Residue replacements in a nanobody designed against Brucella canis MsrA

The starting design is a 122-residue nanobody (VHH) with no reliably defined position on its target, the peptide methionine sulfoxide reductase MsrA of Brucella canis. All structures and binding effects described here are computed, and none is measured.

Target sequence: MSFFDSYRKKMQMPSKEEVLPGRVQPIPTAAAHFVSGHPLKGPWPDGMKQVLFGMGCFWGAERLFWQVPGVYVTAVGYAGGITPNPTYEETCTGLTGHAEVVLVVYDPKVVTLNELLALFWEEHDPTQGMRQGNDIGTTYRSVIYTFNAVDRAVAEKSRDAYSQALASRGLGPVTTQIADAPDFYYAEDYHQQYLAKNPDGYCGLRGTGVSCPIPLAH

Starting nanobody: QVQLVESGGGLVQAGGSLRLSCAASGFTFSLYVMAWFRRAPGKEREFVAAIDPSGGSTFYTDSVKGRFTISRDHAKNTVSLQMNSLRPEDTAVYYCAAFNPANLERGEFDYWGQGTRVTVSA

The predicted pose of the binder on its target:
Amino acid sequence: MSFFDSYRKKMQMPSKEEVLPGRVQPIPTAAAHFVSGHPLKGPWPDGMKQVLFGMGCFWGAERLFWQVPGVYVTAVGYAGGITPNPTYEETCTGLTGHAEVVLVVYDPKVVTLNELLALFWEEHDPTQGMRQGNDIGTTYRSVIYTFNAVDRAVAEKSRDAYSQALASRGLGPVTTQIADAPDFYYAEDYHQQYLAKNPDGYCGLRGTGVSCPIPLAH
Amino acid sequence: QVQLVESGGGLVQAGGSLRLSCAASGFTFSLYVMAWFRRAPGKEREFVAAIDPSGGSTFYTDSVKGRFTISRDHAKNTVSLQMNSLRPEDTAVYYCAAFNPANLERGEFDYWGQGTRVTVSA
Repeated sequence: MSFFDSYRKKMQMPSKEEVLPGRVQPIPTAAAHFVSGHPLKGPWPDGMKQVLFGMGCFWGAERLFWQVPGVYVTAVGYAGGITPNPTYEETCTGLTGHAEVVLVVYDPKVVTLNELLALFWEEHDPTQGMRQGNDIGTTYRSVIYTFNAVDRAVAEKSRDAYSQALASRGLGPVTTQIADAPDFYYAEDYHQQYLAKNPDGYCGLRGTGVSCPIPLAH
Repeated sequence: QVQLVESGGGLVQAGGSLRLSCAASGFTFSLYVMAWFRRAPGKEREFVAAIDPSGGSTFYTDSVKGRFTISRDHAKNTVSLQMNSLRPEDTAVYYCAAFNPANLERGEFDYWGQGTRVTVSA
């Protein structure tokens, strides 16, 4: 198989027959967030909510959200595919079906889901299907995974609003998958808070330039 | 004005290690897939390894999986190939190459280095 054949295959979701088997044991990761010191895994304080965002390379996406007042903790990982407890190397093959995602745990009394969604919509290009910029593959697809029906409806309404804003500028269609949250698999320790641990690290995250017209206070 | 300059080649015993480096200039490094190819005497150039623009996805030919590791450094505009457990059949001229994913339909790398020789003795 040529390099370009292998490269093109990463833009296709793998079939159940193609997926890697994974493992039963979770991949070891950090106990605490490198920036905040908060526990990386739950259970979290009462009243916290969570959401999963895929918006391309998760290094830049995680940094975007841990900077937001009201965000309690972030973690990077894999979700939306088939392979249980994948390694980073396995996700790089395109044979796990997972997207790179950021878990965002937040205090809804301080920051609203719509405020997080506005950042999500504005800080990547959600029209690119199975890529983000020059990062090609299903791994980099745009996703929102929500943990209850109310939040899913909020996310879907925000997509409708942003789609209309993009369409007025001749952009779109939005390709973001919105679904109930699947299992979230934590990525390896060295990926967690990567851009805080490695200030010279790269992130190519870039939006469309279109503002999101949603009511942030709600 | 584009330059890809390889270094780090040399003579090494089987089982040994080498680290190749490629310095890139004259283009926006962060937009490109970076890759290593090799050409053994009397053979056609073959793909060895590639790394996507973000550094998140890597690709390897089967014969080097688990032995070679590609990496990139955006601050220095370099791509590296760590070669461990070298075998005589790894003997080749190794070339750095760059590919803009916007040109995927053409199926060609955009830029090539001059190569660095690696010789693995038995």

Residues are numbered sequentially along each chain, without an antibody numbering scheme. Each candidate is made from, and compared with, the incumbent: the best design so far.

1. What does p.Gly107Ala do in the binder's CDR3 loop, where the glycine has no assignable contacts? Result: It is predicted to be neutral, and the starting design stays. Ala107 touches target Phe4, apparently too little to matter.

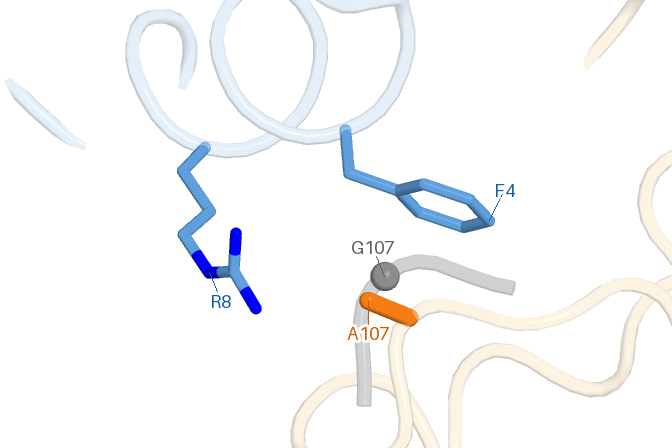
p.Gly107Ala near target Phe4 and Arg8, with the old side chain gray, the new one orange and target residues blue. Each close-up shows one of several predicted models, with close polar atoms joined by dashes; the text counts only contacts that most of the models share.

2. What about p.Phe59Asp in CDR2 with p.Leu104Trp in CDR3, both at sites without defined partners? Result: The pair is predicted to be deleterious and is dropped. The binder's placement remains uncertain, so contacts offer no explanation.

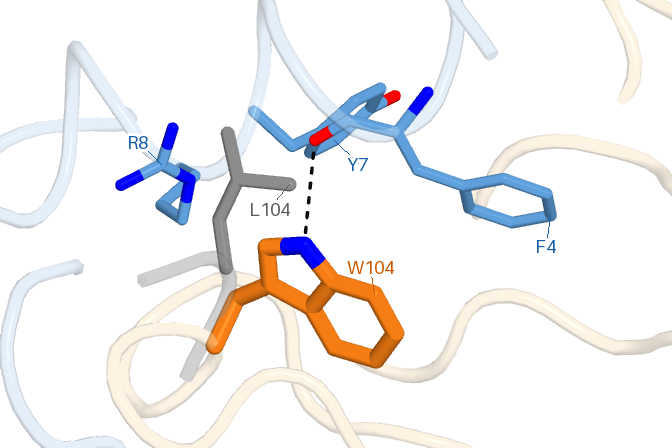
p.Leu104Trp near target Phe4, Tyr7 and Arg8, with the old binder laid onto the new pose.

3. How does p.Leu104Ile fare, moving the branch point of that same unplaced side chain? Result: Predicted binding is about the same, and the replacement is not kept. The nanobody still has no settled position.

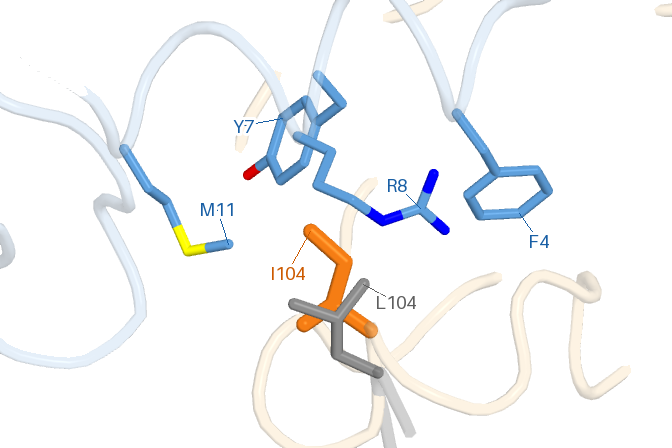
p.Leu104Ile near target Phe4, Tyr7, Arg8 and Met11.

4. What follows from p.Ser57Val with p.Phe59Asp, at CDR2 residues whose contacts are unknown? Result: The candidate is predicted to bind more weakly and is dropped. Its placement is unresolved. Both candidates with Asp59 lose ground, but neither isolates it.

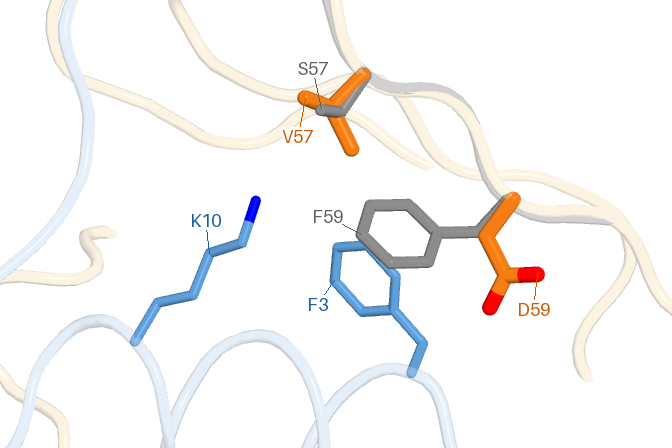
p.Phe59Asp and p.Ser57Val near target Phe3 and Lys10, with the old binder laid onto the new pose.

5. What if p.Gly107Glu puts an acid in place of the CDR3 glycine, still without known partners? Result: The modelled interface improves, giving a new incumbent. Glu107 rests against target Phe4 and forms a salt bridge with Arg8, despite the like charge of nearby Asp5. Since alanine also reaches Phe4, the charge pairing probably makes the difference.

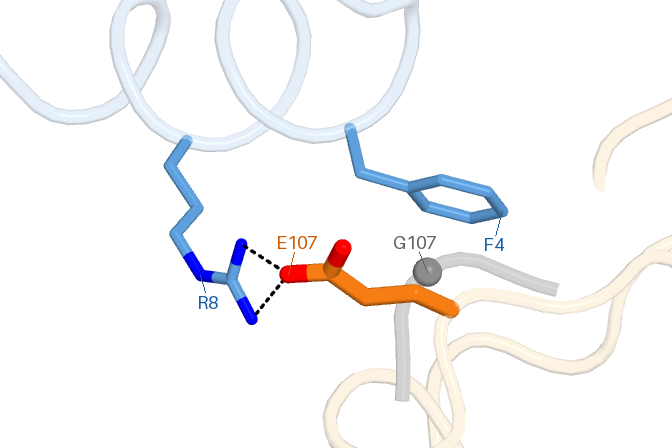
p.Gly107Glu near target Phe4 and Arg8.

6. In CDR2, Thr58 touches target Cys92 and hydrogen-bonds through its backbone to Lys10 and Cys92, while Ala102 in CDR3 has no steady partner. What do p.Thr58Arg and p.Ala102Glu do together? Result: They are predicted to be beneficial, and both are carried forward. Arg58 keeps the backbone bonds, Glu102 grazes target Asn134, and binder Ser57 gains a hydrogen bond to the target's Ile136 backbone. The benefit may be indirect, and neither replacement can be credited alone.

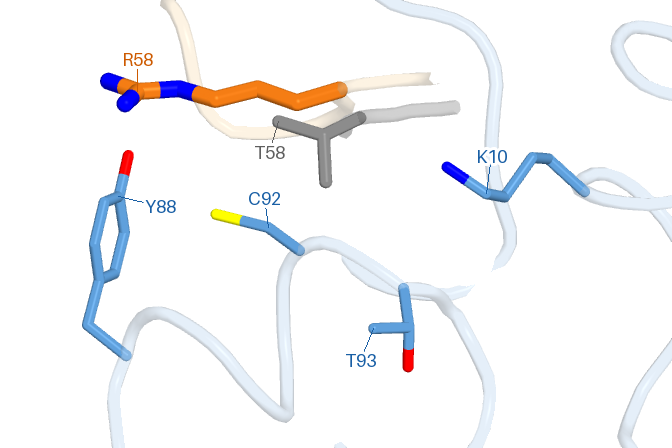
p.Thr58Arg near target Lys10, Tyr88, Cys92 and Thr93.

7. The backbone of Gly56 in CDR2 hydrogen-bonds to target Tyr88 and Tyr140. How does p.Gly56Asp compare? Result: The modelled interface deteriorates sharply, so glycine stays. Asp56 bonds to both tyrosines but lies near target Glu100, while binder Ser54 and Ser57 lose contacts. Charge repulsion and crowding are likely causes.

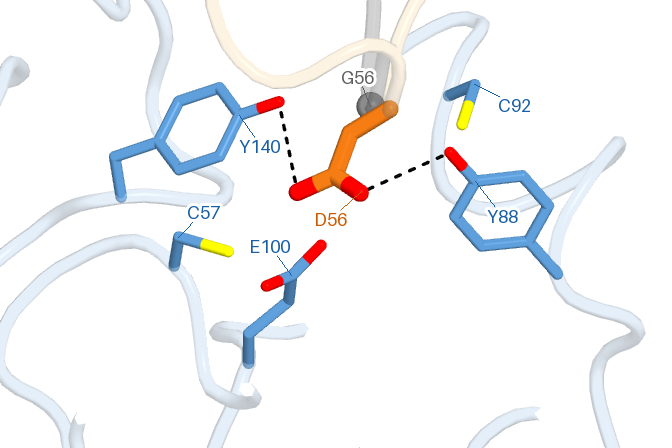
p.Gly56Asp near target Tyr88, Glu100 and Tyr140.

8. Leu104 in CDR3 now lies against target Tyr7 and Arg8. What does p.Leu104Ile do in this setting? Result: The candidate is predicted to bind more tightly and becomes the incumbent. Ile104 meets target Phe4 and Tyr7, binder Val33 moves from target Tyr7 to Phe3, and binder Asp52 gains a bond to the target's Ile136 backbone. The same replacement is neutral in candidate 3, suggesting that its shape helps only once the binder is seated.

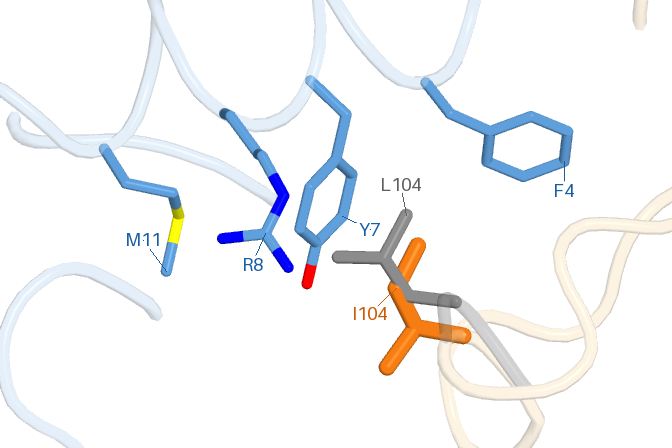
p.Leu104Ile near target Phe4, Tyr7, Arg8 and Met11.

9. Ser57 in CDR2 hydrogen-bonds to the backbone of target Ile136. What comes of p.Ser57Val alone? Result: It is predicted to be strongly deleterious and is discarded. The binder no longer has a dependable placement, plausibly because valine lacks the hydroxyl that makes this bond.

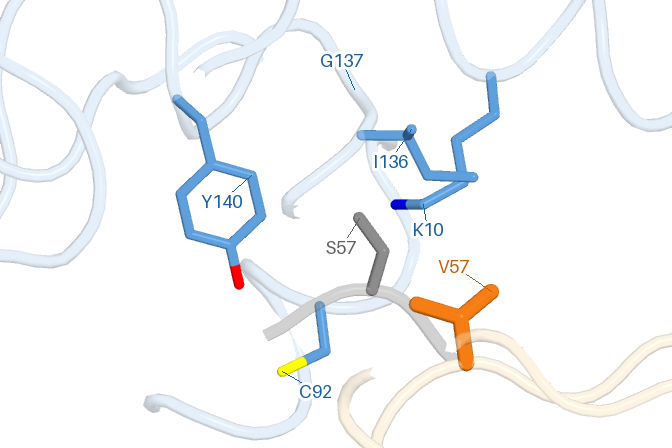
p.Ser57Val near target Lys10, Ile136 and Tyr140.

10. Glu102 in CDR3 only brushes target Asn134. What is the effect of p.Glu102Leu? Result: The candidate is predicted to bind much more weakly, and glutamate stays. Leu102 contacts target Arg131 and Asn134, but binder Asp52 leaves target Ile136 and binder Val33 leaves target Phe3. The local packing seems to come at the expense of the wider fit.

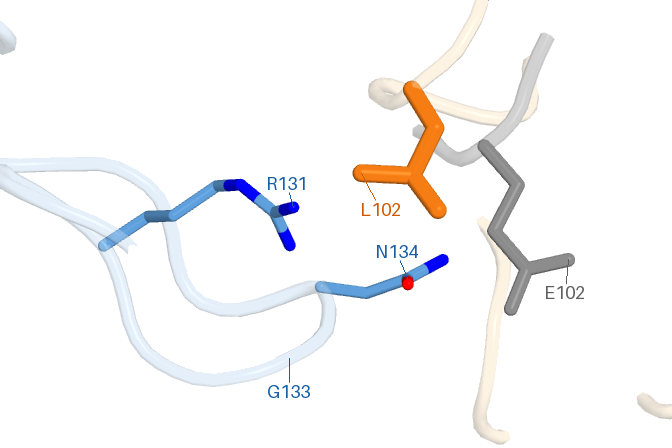
p.Glu102Leu near target Arg131, Gly133 and Asn134.

11. Val33 in CDR1 sits against target Phe3. What happens with p.Val33Pro? Result: The modelled interface deteriorates, and the incumbent stands. Pro33 touches target Asn134 instead, while binder Gly55 and Gly56 lose backbone bonds to target Tyr88 and Tyr140, respectively. Proline's rigid ring may disturb the neighbouring CDR2.

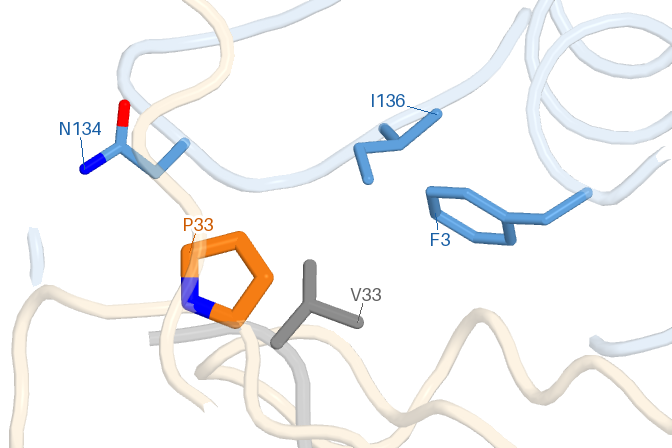
p.Val33Pro near target Phe3, Asn134 and Ile136.

12. Ser54 in CDR2 nestles among target Cys57, Tyr140 and Tyr202, bonding to Asp135 and Tyr140, and Ile104 in CDR3 touches target Phe4 and Tyr7. What about p.Ser54Arg with p.Ile104Ala? Result: Much weaker binding is predicted, and neither is kept. Arg54 forms a salt bridge with target Glu100 but gives up Asp135, and Ala104 has no steady partner. Either loss could be responsible.

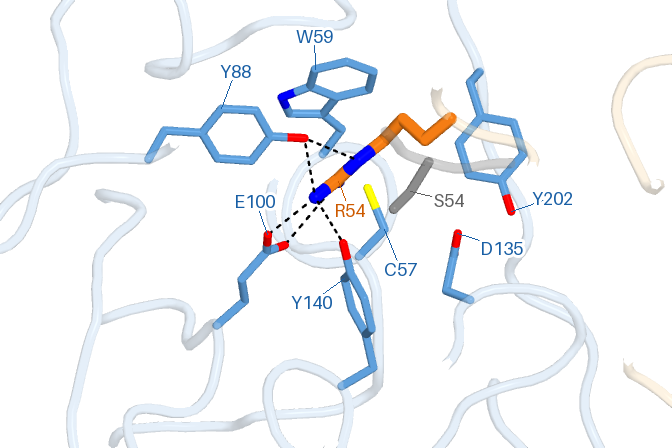
p.Ser54Arg near target Trp59, Tyr88, Glu100, Asp135 and Tyr140.

13. Pro53 in CDR2 lies against target Asn134, Asp135 and Tyr202. How does p.Pro53Ala fare? Result: It is predicted to be highly deleterious, so proline remains. Ala53 keeps only target Asn134, adding a backbone bond there, and binder Gly55 and Gly56 lose their bonds to target Tyr88. The ring probably both fills space and shapes the loop.

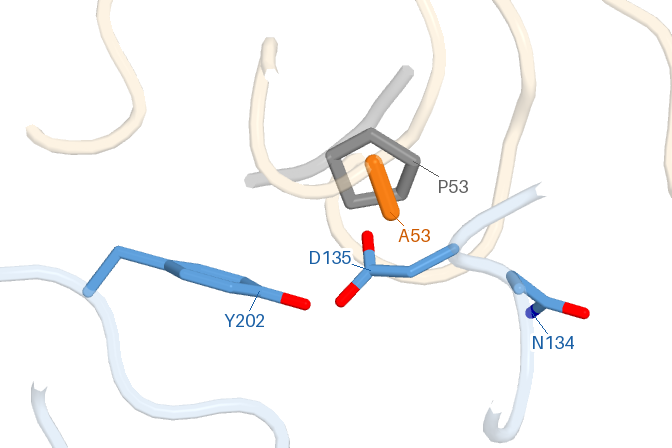
p.Pro53Ala near target Asn134, Asp135 and Tyr202.

14. In CDR2, Ala50 touches target Phe3, and the Arg58 backbone bonds to target Lys10 and Cys92. What do p.Ala50Tyr and p.Arg58Lys bring? Result: The modelled interface deteriorates greatly, and both are dropped. Tyr50 reaches target Phe3, Tyr7 and Lys10, but Lys58 loses the backbone bonds and only skims target Cys92. The bulky tyrosine may push the loop away, though its effect is not isolated.

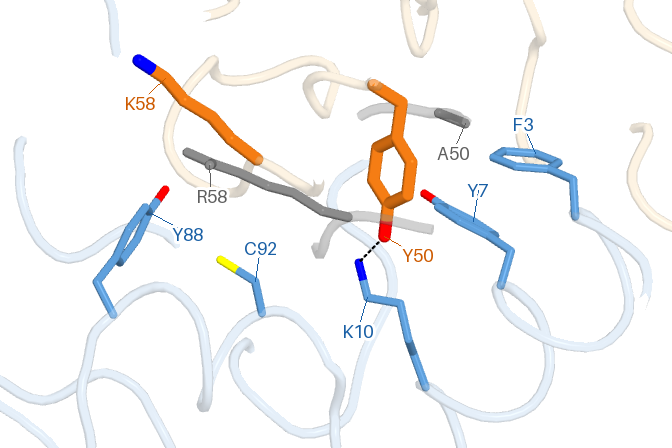
p.Ala50Tyr and p.Arg58Lys near target Phe3, Tyr7, Lys10 and Cys92.

15. What does p.Ser54His do to the CDR2 serine that bonds to target Asp135 and Tyr140? Result: The candidate is predicted to bind far more weakly and is set aside. His54 retains target Cys57, Tyr202 and a bond to Asp135, but loses Tyr140. As with arginine, the side chain is probably too large to reproduce serine's fit.

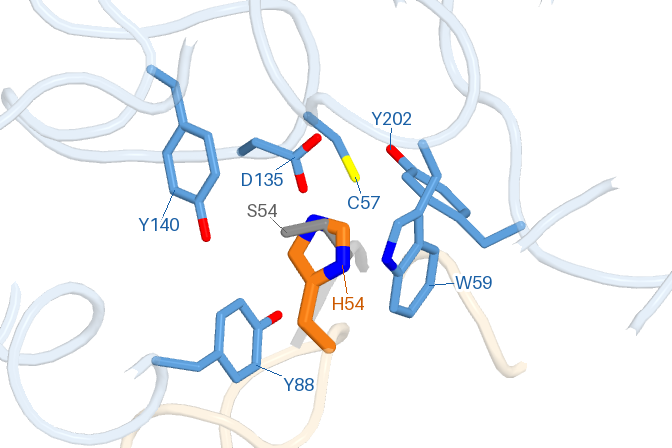
p.Ser54His near target Cys57, Asp135, Tyr140 and Tyr202.

16. In CDR2, Ser57 bonds to target Ile136, and Phe59 contacts target Phe3, Ser6, Lys10 and Ile136. What follows from p.Ser57Trp with p.Phe59Tyr? Result: The pair is predicted to be deleterious and is not adopted. The binder shifts, with Trp57 lying along the target's N-terminal helix and Tyr59 bonding to target Met1 and Ser6. Both positions lose target Ile136, which may outweigh these gains.

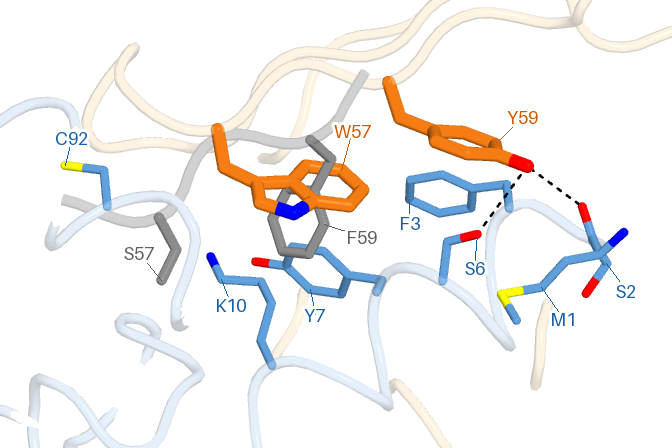
p.Phe59Tyr and p.Ser57Trp near target Met1, Phe3, Ser6, Tyr7 and Lys10.

17. The backbone of Gly55 in CDR2 bonds to target Tyr88. What happens with p.Gly55Ile? Result: The modelled interface deteriorates severely, and glycine is retained. The binder moves, and Ile55 finds no lasting contact. A branched residue probably cannot adopt the backbone shape that glycine allows here.

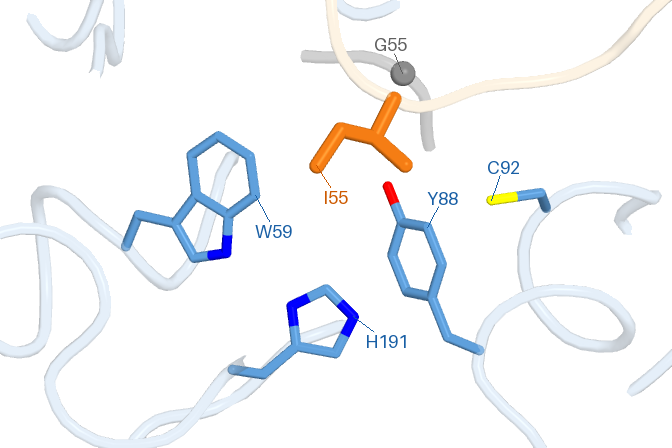
p.Gly55Ile near target Trp59, Tyr88, Cys92 and His191.

18. Gly56 in CDR2 bonds to target Tyr88 and Tyr140, and Glu102 in CDR3 grazes target Asn134. How do p.Gly56Val and p.Glu102Tyr fare? Result: They are predicted to be strongly deleterious, leaving the incumbent in place. In a shifted pose, Val56 touches target Cys92 without the tyrosine bonds, and Tyr102 meets target Arg131 and Gly133. Both positions also suffer when changed singly to other residues, so either may contribute.

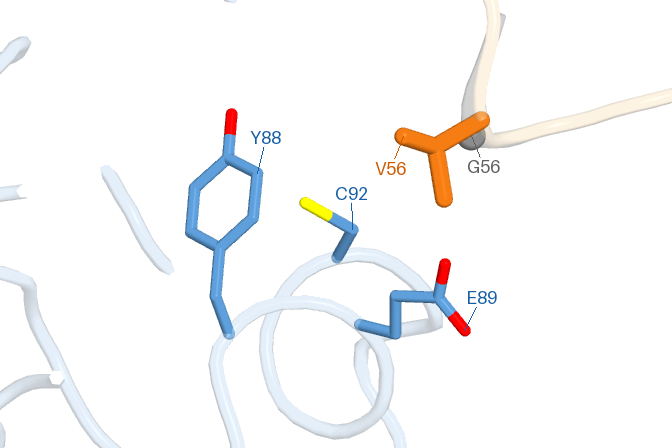
p.Gly56Val near target Tyr88, Glu89 and Cys92, with the old binder laid onto the new pose.

The best design overall is candidate 8, carrying p.Thr58Arg, p.Ala102Glu, p.Leu104Ile and p.Gly107Glu. It is predicted to bind far more tightly than the start, with a confidently modelled interface.

Final nanobody: QVQLVESGGGLVQAGGSLRLSCAASGFTFSLYVMAWFRRAPGKEREFVAAIDPSGGSRFYTDSVKGRFTISRDHAKNTVSLQMNSLRPEDTAVYYCAAFNPENIEREEFDYWGQGTRVTVSA

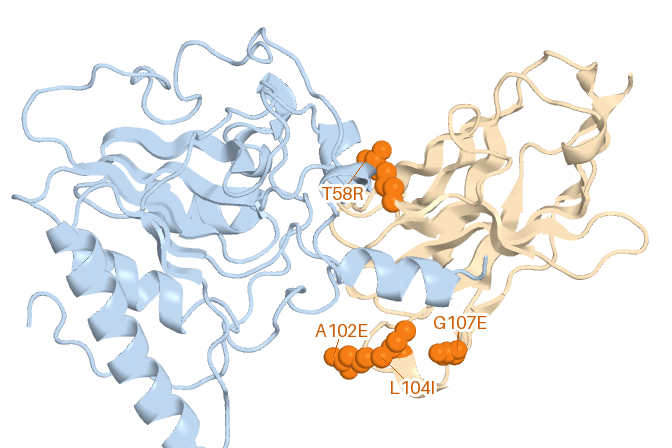
The whole final complex, with the target pale blue, the binder pale orange and side chains that differ from the start as orange spheres.

What does this target want from a binder? The predictions favor hydrophobic cover for the target's N-terminal helix. Binder Val33, Phe47, Ala50, Phe59, Phe99 and Phe109 surround target Phe3, while binder Ile104 covers target Phe4 and Tyr7. Glutamate is favored at binder position 107, beside target Phe4, although its salt bridge to Arg8 is not evident in the final model. Binder Arg58 and Glu102 are favored as a pair, with position 58 hydrogen-bonding through its backbone.

Against target Tyr88, Asn134 to Ile136, Tyr140 and Tyr202, the predictions favor a compact CDR2: proline at 53, small hydroxyl-bearing serines at 54 and 57, and glycines at 55 and 56, with Asp52 bonded to the target's Ile136 backbone. They disfavor added bulk in that turn, an acid near target Glu100, proline at binder position 33 and leucine at 102. In these models, new local contacts do not make up for disturbing the hydrogen bonds of CDR2.